Q: The target is an RNA-binding protein from Mesorhizobium albiziae: MPFTKYSSIFTPDDLEILQKVFDKLCTERRLALKDGDQRERLALEVMDAFQNGFTDDVELWRLFSKRRTAIA

The starting nanobody, numbered sequentially along its chain, is: QVQLQESGGGLVQAGGSLRLSCAASGSDDIILLMGWYRQAPGKQRELVAHSLRDGRTNYADSVKGRFTISRDNAKNTVYLQMNSLKPEDTAVYYCNAILIDRYPRLYGYWGQGTQVTVSS

A model of the two together, with the target as the first chain:
């Protein structure tokens, strides 16, 4: 789905999903306070993917995770 | 406390143009997204346009080609140029901003809204 119509996005519930994914990614990539530019860029990418239809937290996380598990 | 101040709404004839502005103040946190929603009487609030801090934009289909969002990151201000206005564009237009703090937490704010009325 490269294009999705939205009546309303980035609701409080949406921000909770984004926050959960963003926190997990920052931990995995060891992004600390000193890494503000990297955190900002990551947040923009996660938000862009969300508005393009990746609204499930697991699938959104998998798009950006460097800890990809080996899948049988 | 973040404050969002909208301006530029009003009454205009169909086919006309308006330019909305929204300035954010009250925080040094980075504003990742600024945008506009609208709500007509009896309807749900709907997305009009978003602008990410890096310039990527997203528009509702109903406004593509007629409305243009832009932002000035230095002034924490977003603009909505509305051309070829139609009566169905009549609504209260709300500014929205999503910010990131140092922890980092994502959080959002809304403006009070500005009325746009398009007469036929």
């Amino acid at each position: 789905m490269p294009f999705t119509k939205y009546s309303s996005i980035f609701t409080p519930d949406d921000l909770e999903i984004l926050q959960k994914v963003f926190d997990k990614l920052c931990t995995e990539r060891r992004l600390a306070l000193k890494d503000g530019d990297q955190r900002e860029r990551l947040a923009l990418e996660v938000m862009d993917a969300f508005q393009n239809g990746f609204t499930d937290d697991v699938e959104l996380w998998r798009l950006f995770s460097k800890r990809r598990t080996a899948i049988a | 406390q973040v404050q969002l101040q909208e301006s530029g709404g009003g009454l205009v004839q169909a086919g006309g143009s308006l330019r909305l502005s929204c300035a954010a103040s009250g925080s040094d946190d980075i504003i990742l997204l600024m945008g506009w929603y609208r709500q007509a009487p009896g309807k749900q609030r709907e997305l009009v346009a978003h602008s990410l801090r890096d310039g990527r934009t997203n528009y509702a289909d109903s406004v593509k080609g007629r409305f243009t969002i832009s932002r000035d990151n230095a002034k924490n201000t977003v603009y909505l140029q509305m051309n070829s206005l139609k009566p169905e564009d009549t609504a209260v237009y709300y500014c929205n901003a999503i910010l990131i703090d140092r922890y980092p937490r994502l959080y959002g704010y809304w403006g009070q809204g500005t009325q746009v009325t398009v007469s036929s």

A: All structures and binding outcomes here are computed, and none has been checked by experiment.

Q: True or false: relative to the starting nanobody, I to P at position 30 with R to P at 56 is predicted to favor binding.

A: False; it is predicted to disfavor binding strongly. In CDR1, P30 touches the target's E40 as isoleucine did. In CDR2, R56 formed salt bridges with the target's E45 and D48, whereas proline only grazes D48. Losing that charge pairing is a likely cost, though the binder's Y37 also loses a hydrogen bond to the target's I9 backbone.

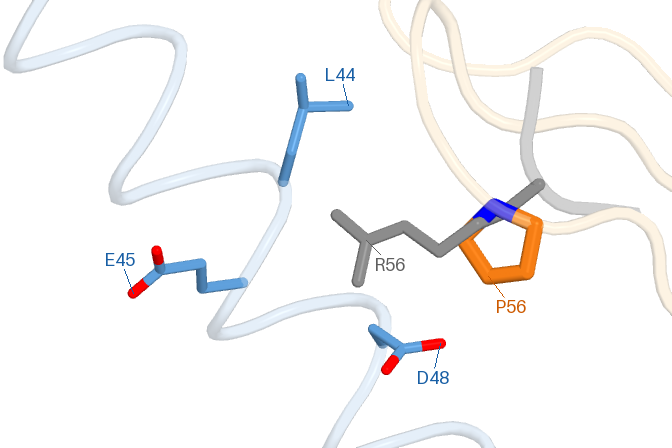
R to P at position 56, with the old side chain gray, the new one orange and target residues L44, E45 and D48 blue. These views use one predicted model apiece and draw its polar contacts as dashes; a bond that most other predictions lack is treated as absent in the text.

Q: With I to H at position 30, R to H at 53 and R to W at 102, is the nanobody expected to bind worse?

A: Yes, far worse, with no reliable placement on the target. Binder R53 paired with the target's E40, and R102 in CDR3 hydrogen-bonded to its R39. Mostly neutral histidine is a poor salt-bridge partner, but any of these substitutions could be responsible.

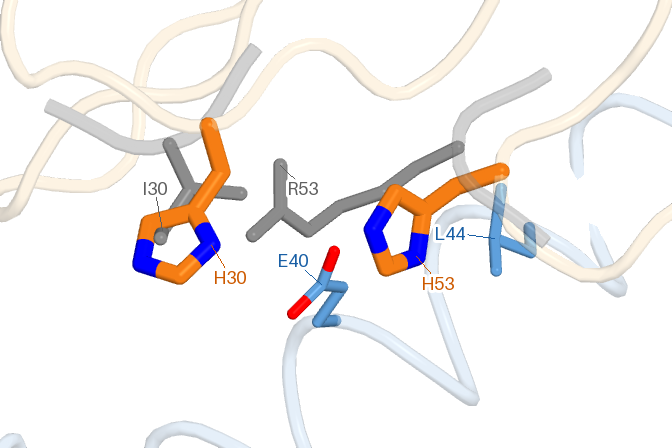
R to H at position 53 and I to H at 30, near target E40 and L44.

Q: True or false: D to G at position 54 with Y to W at 107 would outperform the starting design in predicted binding.

A: False, it would underperform badly, and the model cannot settle on a complex. Binder D54 rested on the target's L44, close to the like-charged E45, while Y107 only brushed its L15. These modest contacts do not explain so large a drop.

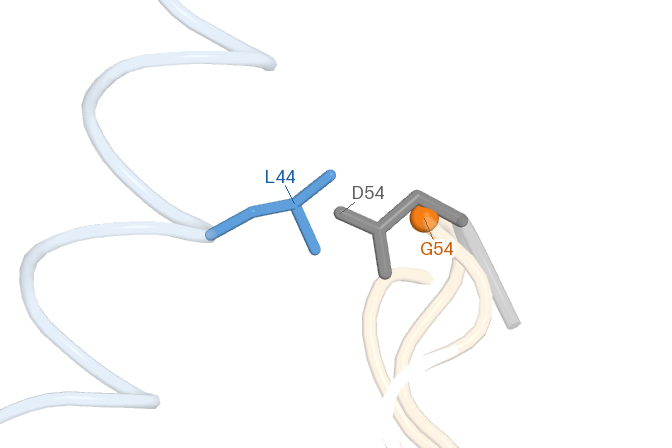
D to G at position 54 beside target L44, overlaid on the earlier design's pose.

Q: True or false: L to I at position 33 with I to L at 98 is predicted to favor binding.

A: False; predicted binding falls sharply, leaving no trustworthy pose. Binder L33 in CDR1 and I98 in CDR3 both lay against the target's F10 and M47. The swaps preserve size and hydrophobicity but move a branch point, suggesting that shape matters at one or both positions.

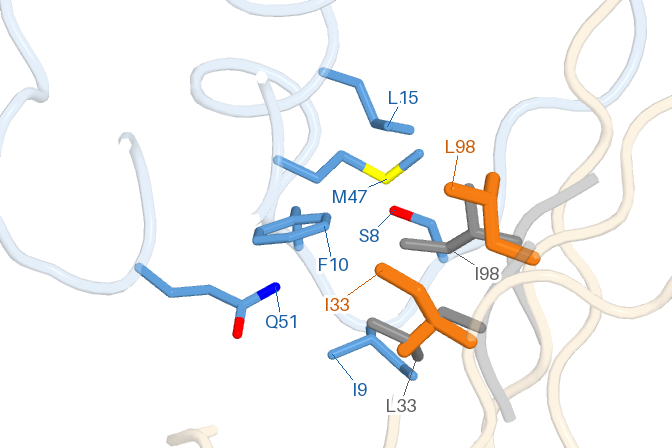
I to L at position 98 and L to I at 33, near target F10, L15 and M47.

Q: Is a variant with I to Y at position 98, R to H at 102 and P to K at 104 predicted to bind worse?

A: Yes, much worse, and its placement is uncertain. Tyrosine may crowd the hydrophobic patch that I98 occupied, while lysine adds positive charge where P104 met the target's F22 and R39. Histidine could also disturb the contacts of R102, so the cause stays open.

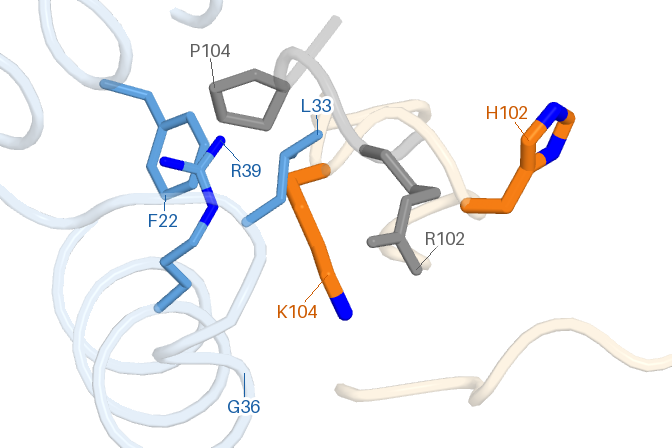
P to K at position 104 and R to H at 102, near target F22, L33 and R39.

Q: True or false: L to D at position 32 with R to I at 56 would outperform the starting design in modelled binding.

A: False, it would fall far short, with no dependable complex. Binder L32 covered the target's L44 and M47, a greasy surface poorly suited to aspartate's charge. Isoleucine at 56 cannot form arginine's salt bridges either.

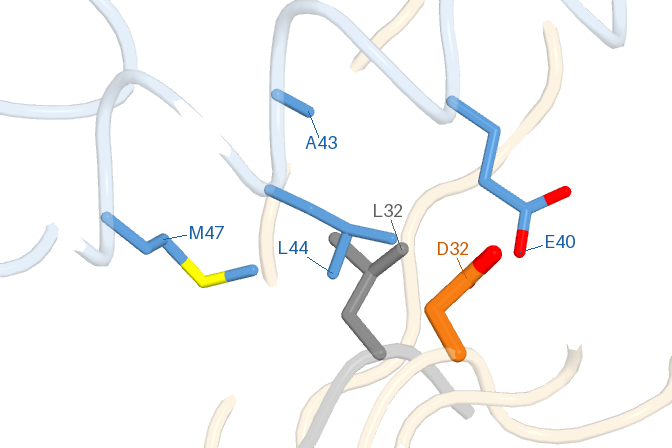
L to D at position 32, near target E40, A43, L44 and M47.

Q: True or false: D to Y at position 54, R to V at 56 and R to E at 102 are together expected to favor binding.

A: False; they are expected to disfavor it heavily, and no clear pose emerges. Tyrosine adds bulk by the target's L44, valine cannot pair with its E45 and D48, and glutamate reverses a charge. Removing positive charge plausibly hurts against this acidic helix.

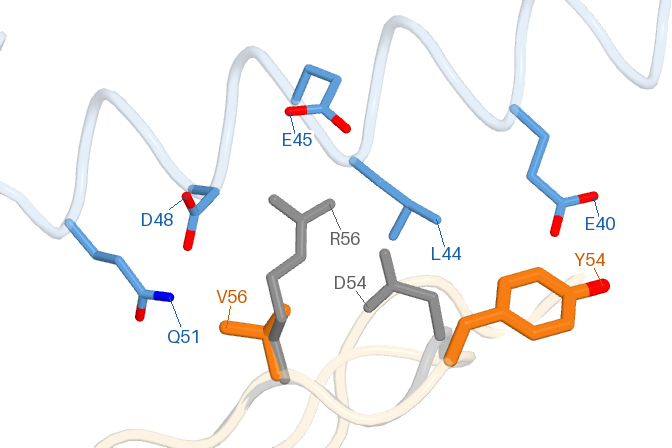
R to V at position 56 and D to Y at 54, near target L44, E45 and D48, overlaid on the earlier design's pose.

Q: With I to P at position 30 and P to G at 104, is predicted binding worse?

A: No, better, and both substitutions carry forward into the best design so far. Binder P30 only skims the target's E40, which L32 now touches. G104 keeps the backbone hydrogen bond to the target's Q19 but gives up proline's contacts with F22 and R39. Glycine may let CDR3 relax, though the contacts alone do not explain the gain. Proline at 30 also appeared in round one, which points toward position 56 as the problem there.

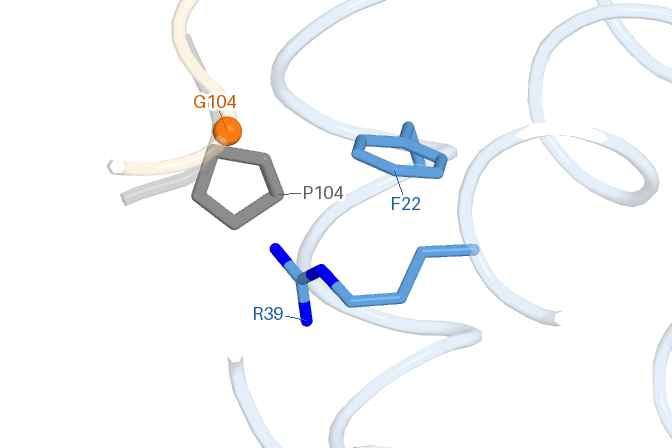
P to G at position 104, beside target F22 and R39.

Q: True or false: P to H at position 30, N to A at 58 and Y to W at 103 would outperform the best design so far in predicted binding.

A: False, the two would roughly tie, so nothing is kept. Binder H30 gains a hydrogen bond to the target's E40, but A58 largely withdraws from its Q51, and Y37 loses its bond to the I9 backbone. Position 103 stays peripheral with either ring. Gains and losses may cancel.

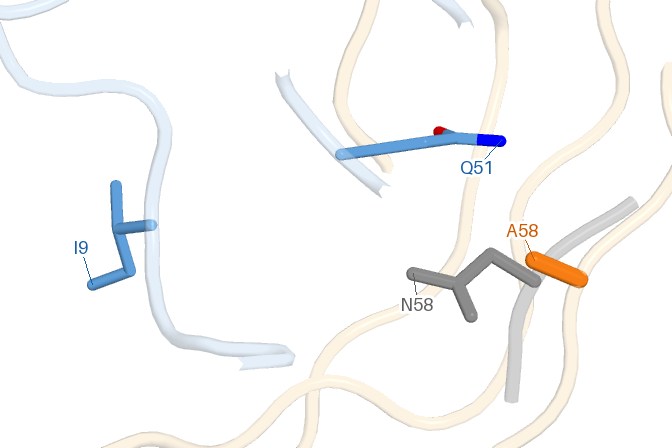
N to A at position 58, near target I9 and Q51.

Q: True or false: relative to the best design so far, R to H at position 56 with G to Y at 104 is predicted to favor binding.

A: False; it is predicted to disfavor binding. Binder Y104 adds contacts with the target's F22, L33 and R39. H56 still touches its D48, but the salt bridges to E45 and D48 are gone, which may outweigh the added surface.

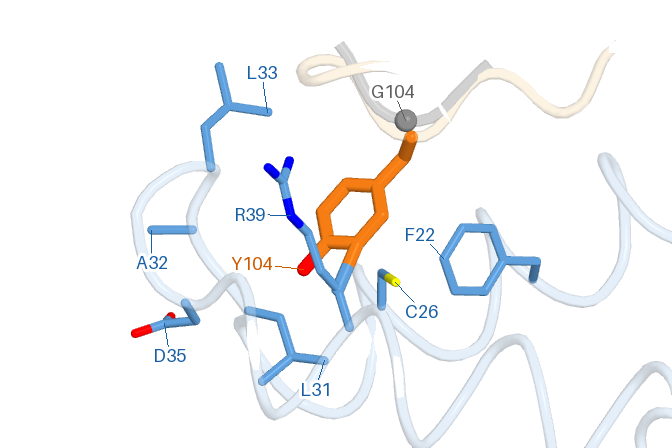
G to Y at position 104, near target F22, L33 and R39.

Q: Is R to G at position 53 with G to Y at 104 expected to make binding worse?

A: No, it comes out about equal and is not kept. Binder G53 loses the salt bridge to the target's E40, while Y104 again fills space and now hydrogen-bonds to the target's L33 backbone. Since tyrosine is shared with the previous round, R56 appears harder to spare than R53.

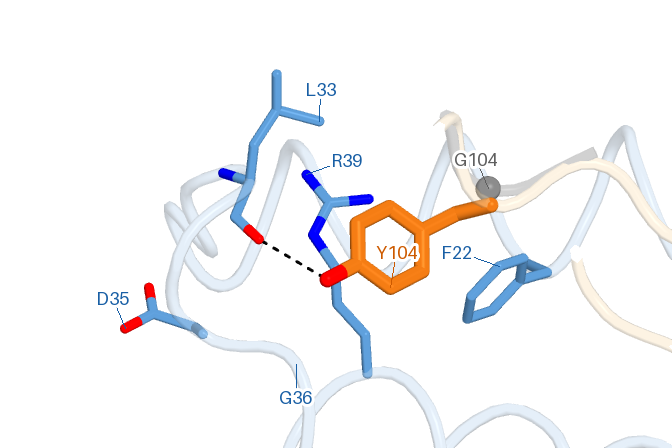
G to Y at position 104, near target F22, L33, G36 and R39.

Q: True or false: L to Y at position 32, I to V at 100 and L to R at 106 would outperform the best design so far in computed binding.

A: False, it would underperform greatly, without a credible pose. Tyrosine may crowd the target's L44 and M47, valine shortens the reach toward its F22, and arginine puts a charge beside its L18. Each could disrupt hydrophobic packing.

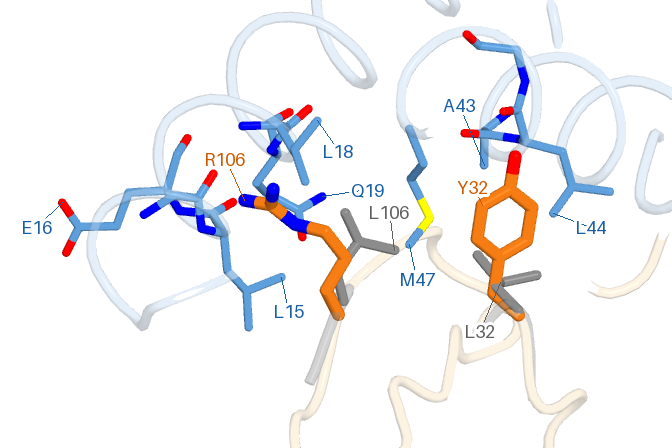
L to Y at position 32 and L to R at 106, near target L18, Q19, L44 and M47, overlaid on the earlier design's pose.

Q: True or false: R to V at position 53 with G to L at 104 is predicted to favor binding.

A: False; it is predicted to disfavor binding strongly. Binder V53 touches the target's L44 but cannot pair with E40, and D54 again sits near the like-charged E45. L104 meets the target's F22, L33 and R39 without tyrosine's extra hydrogen bond. Round eleven tolerated losing the same salt bridge, so that loss alone seems insufficient to explain this.

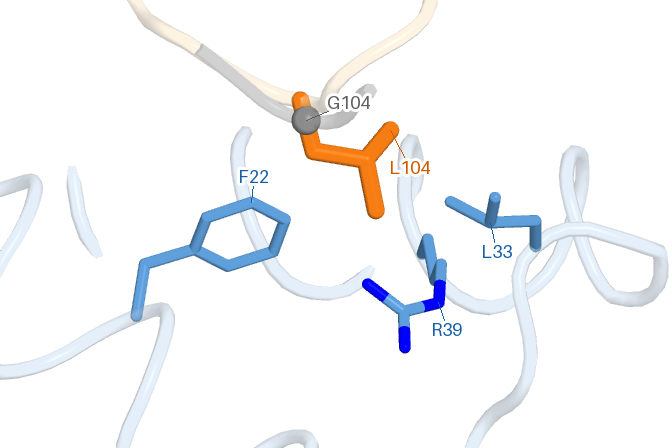
G to L at position 104, near target F22, L33 and R39.

Q: With N to M at position 58 and G to Q at 104, is modelled binding worse?

A: Yes, worse. Binder M58 reaches the target's N52 as well as Q51, and Q104 touches its F22, L33 and R39. Meanwhile, binder H50 leaves the target's I9, and Y37 shifts its hydrogen bond from I9 to S8. More contact does not necessarily mean a better fit.

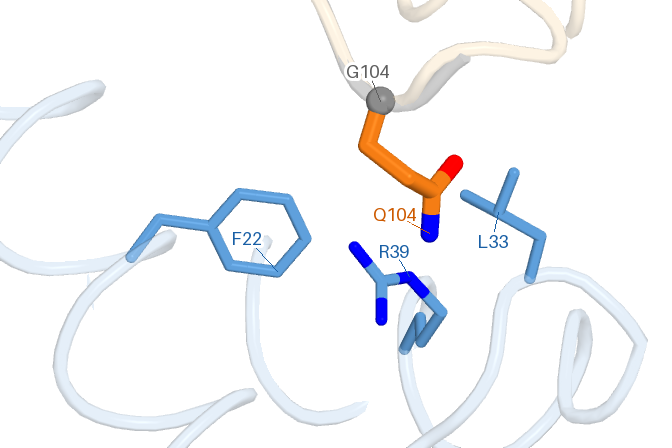
G to Q at position 104, near target F22, L33 and R39.

Q: True or false: L to F at position 106, Y to H at 107 and G to L at 108 would outperform the best design so far in predicted binding.

A: True, it would outperform it, and all three carry forward. Binder F106 keeps leucine's contacts with the target's L18 and Q19, including the backbone hydrogen bond, and extends to L15, F22, A43 and M47. L108 settles against the target's L15, while H107 stays marginal. Fuller hydrophobic packing between the helices probably helps, though no substitution is tested alone.

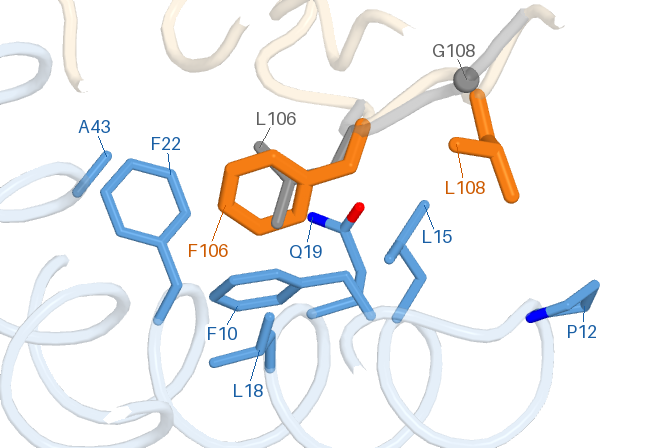
L to F at position 106 and G to L at 108, near target L15, L18, F22 and A43.

Q: True or false: R to Y at position 56, N to K at 58 and R to P at 105 are together expected to favor binding.

A: False; expected binding drops steeply, and the pose becomes unreliable. Tyrosine cannot replace the salt bridges of R56. Lysine adds charge where N58 touched the target's F3 and Q51, and proline may bend CDR3 where R105 lay against its Q19.

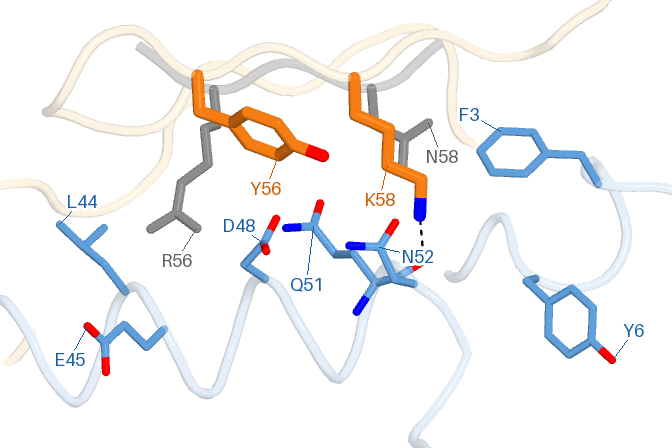
R to Y at position 56 and N to K at 58, near target F3, E45, D48 and Q51.

Q: Which design is best overall?

A: The one from round fifteen, carrying P30, G104, F106, H107 and L108. It has a confidently modelled interface and is predicted to bind far better than the start: QVQLQESGGGLVQAGGSLRLSCAASGSDDPILLMGWYRQAPGKQRELVAHSLRDGRTNYADSVKGRFTISRDNAKNTVYLQMNSLKPEDTAVYYCNAILIDRYGRFHLYWGQGTQVTVSS

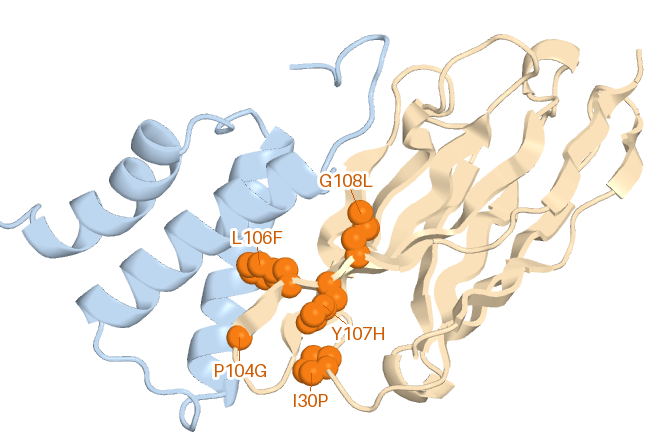
The final complex, with the target pale blue, the binder pale orange and side chains that differ from the start as orange spheres.

Q: What does this target want from a binder?

A: The predictions favor well-fitted hydrophobic side chains. Binder L32, L33, L52 and I98 cover the target's F10, L44 and M47, while I100, F106 and L108 engage the helix bearing L15, L18 and F22. The binder's backbone at 104 and 106 hydrogen-bonds to the target's Q19, and no larger residue tried at 104 yields a design that beats glycine.

They also favor arginine at binder position 56, facing the target's E45 and D48; every variant replacing it fares worse. The pairing of binder R53 with the target's E40 looks more negotiable. Although substitutions always come in groups, the predictions argue against removing R56, putting charges at 32 or 106, or reshaping 33 and 98 together.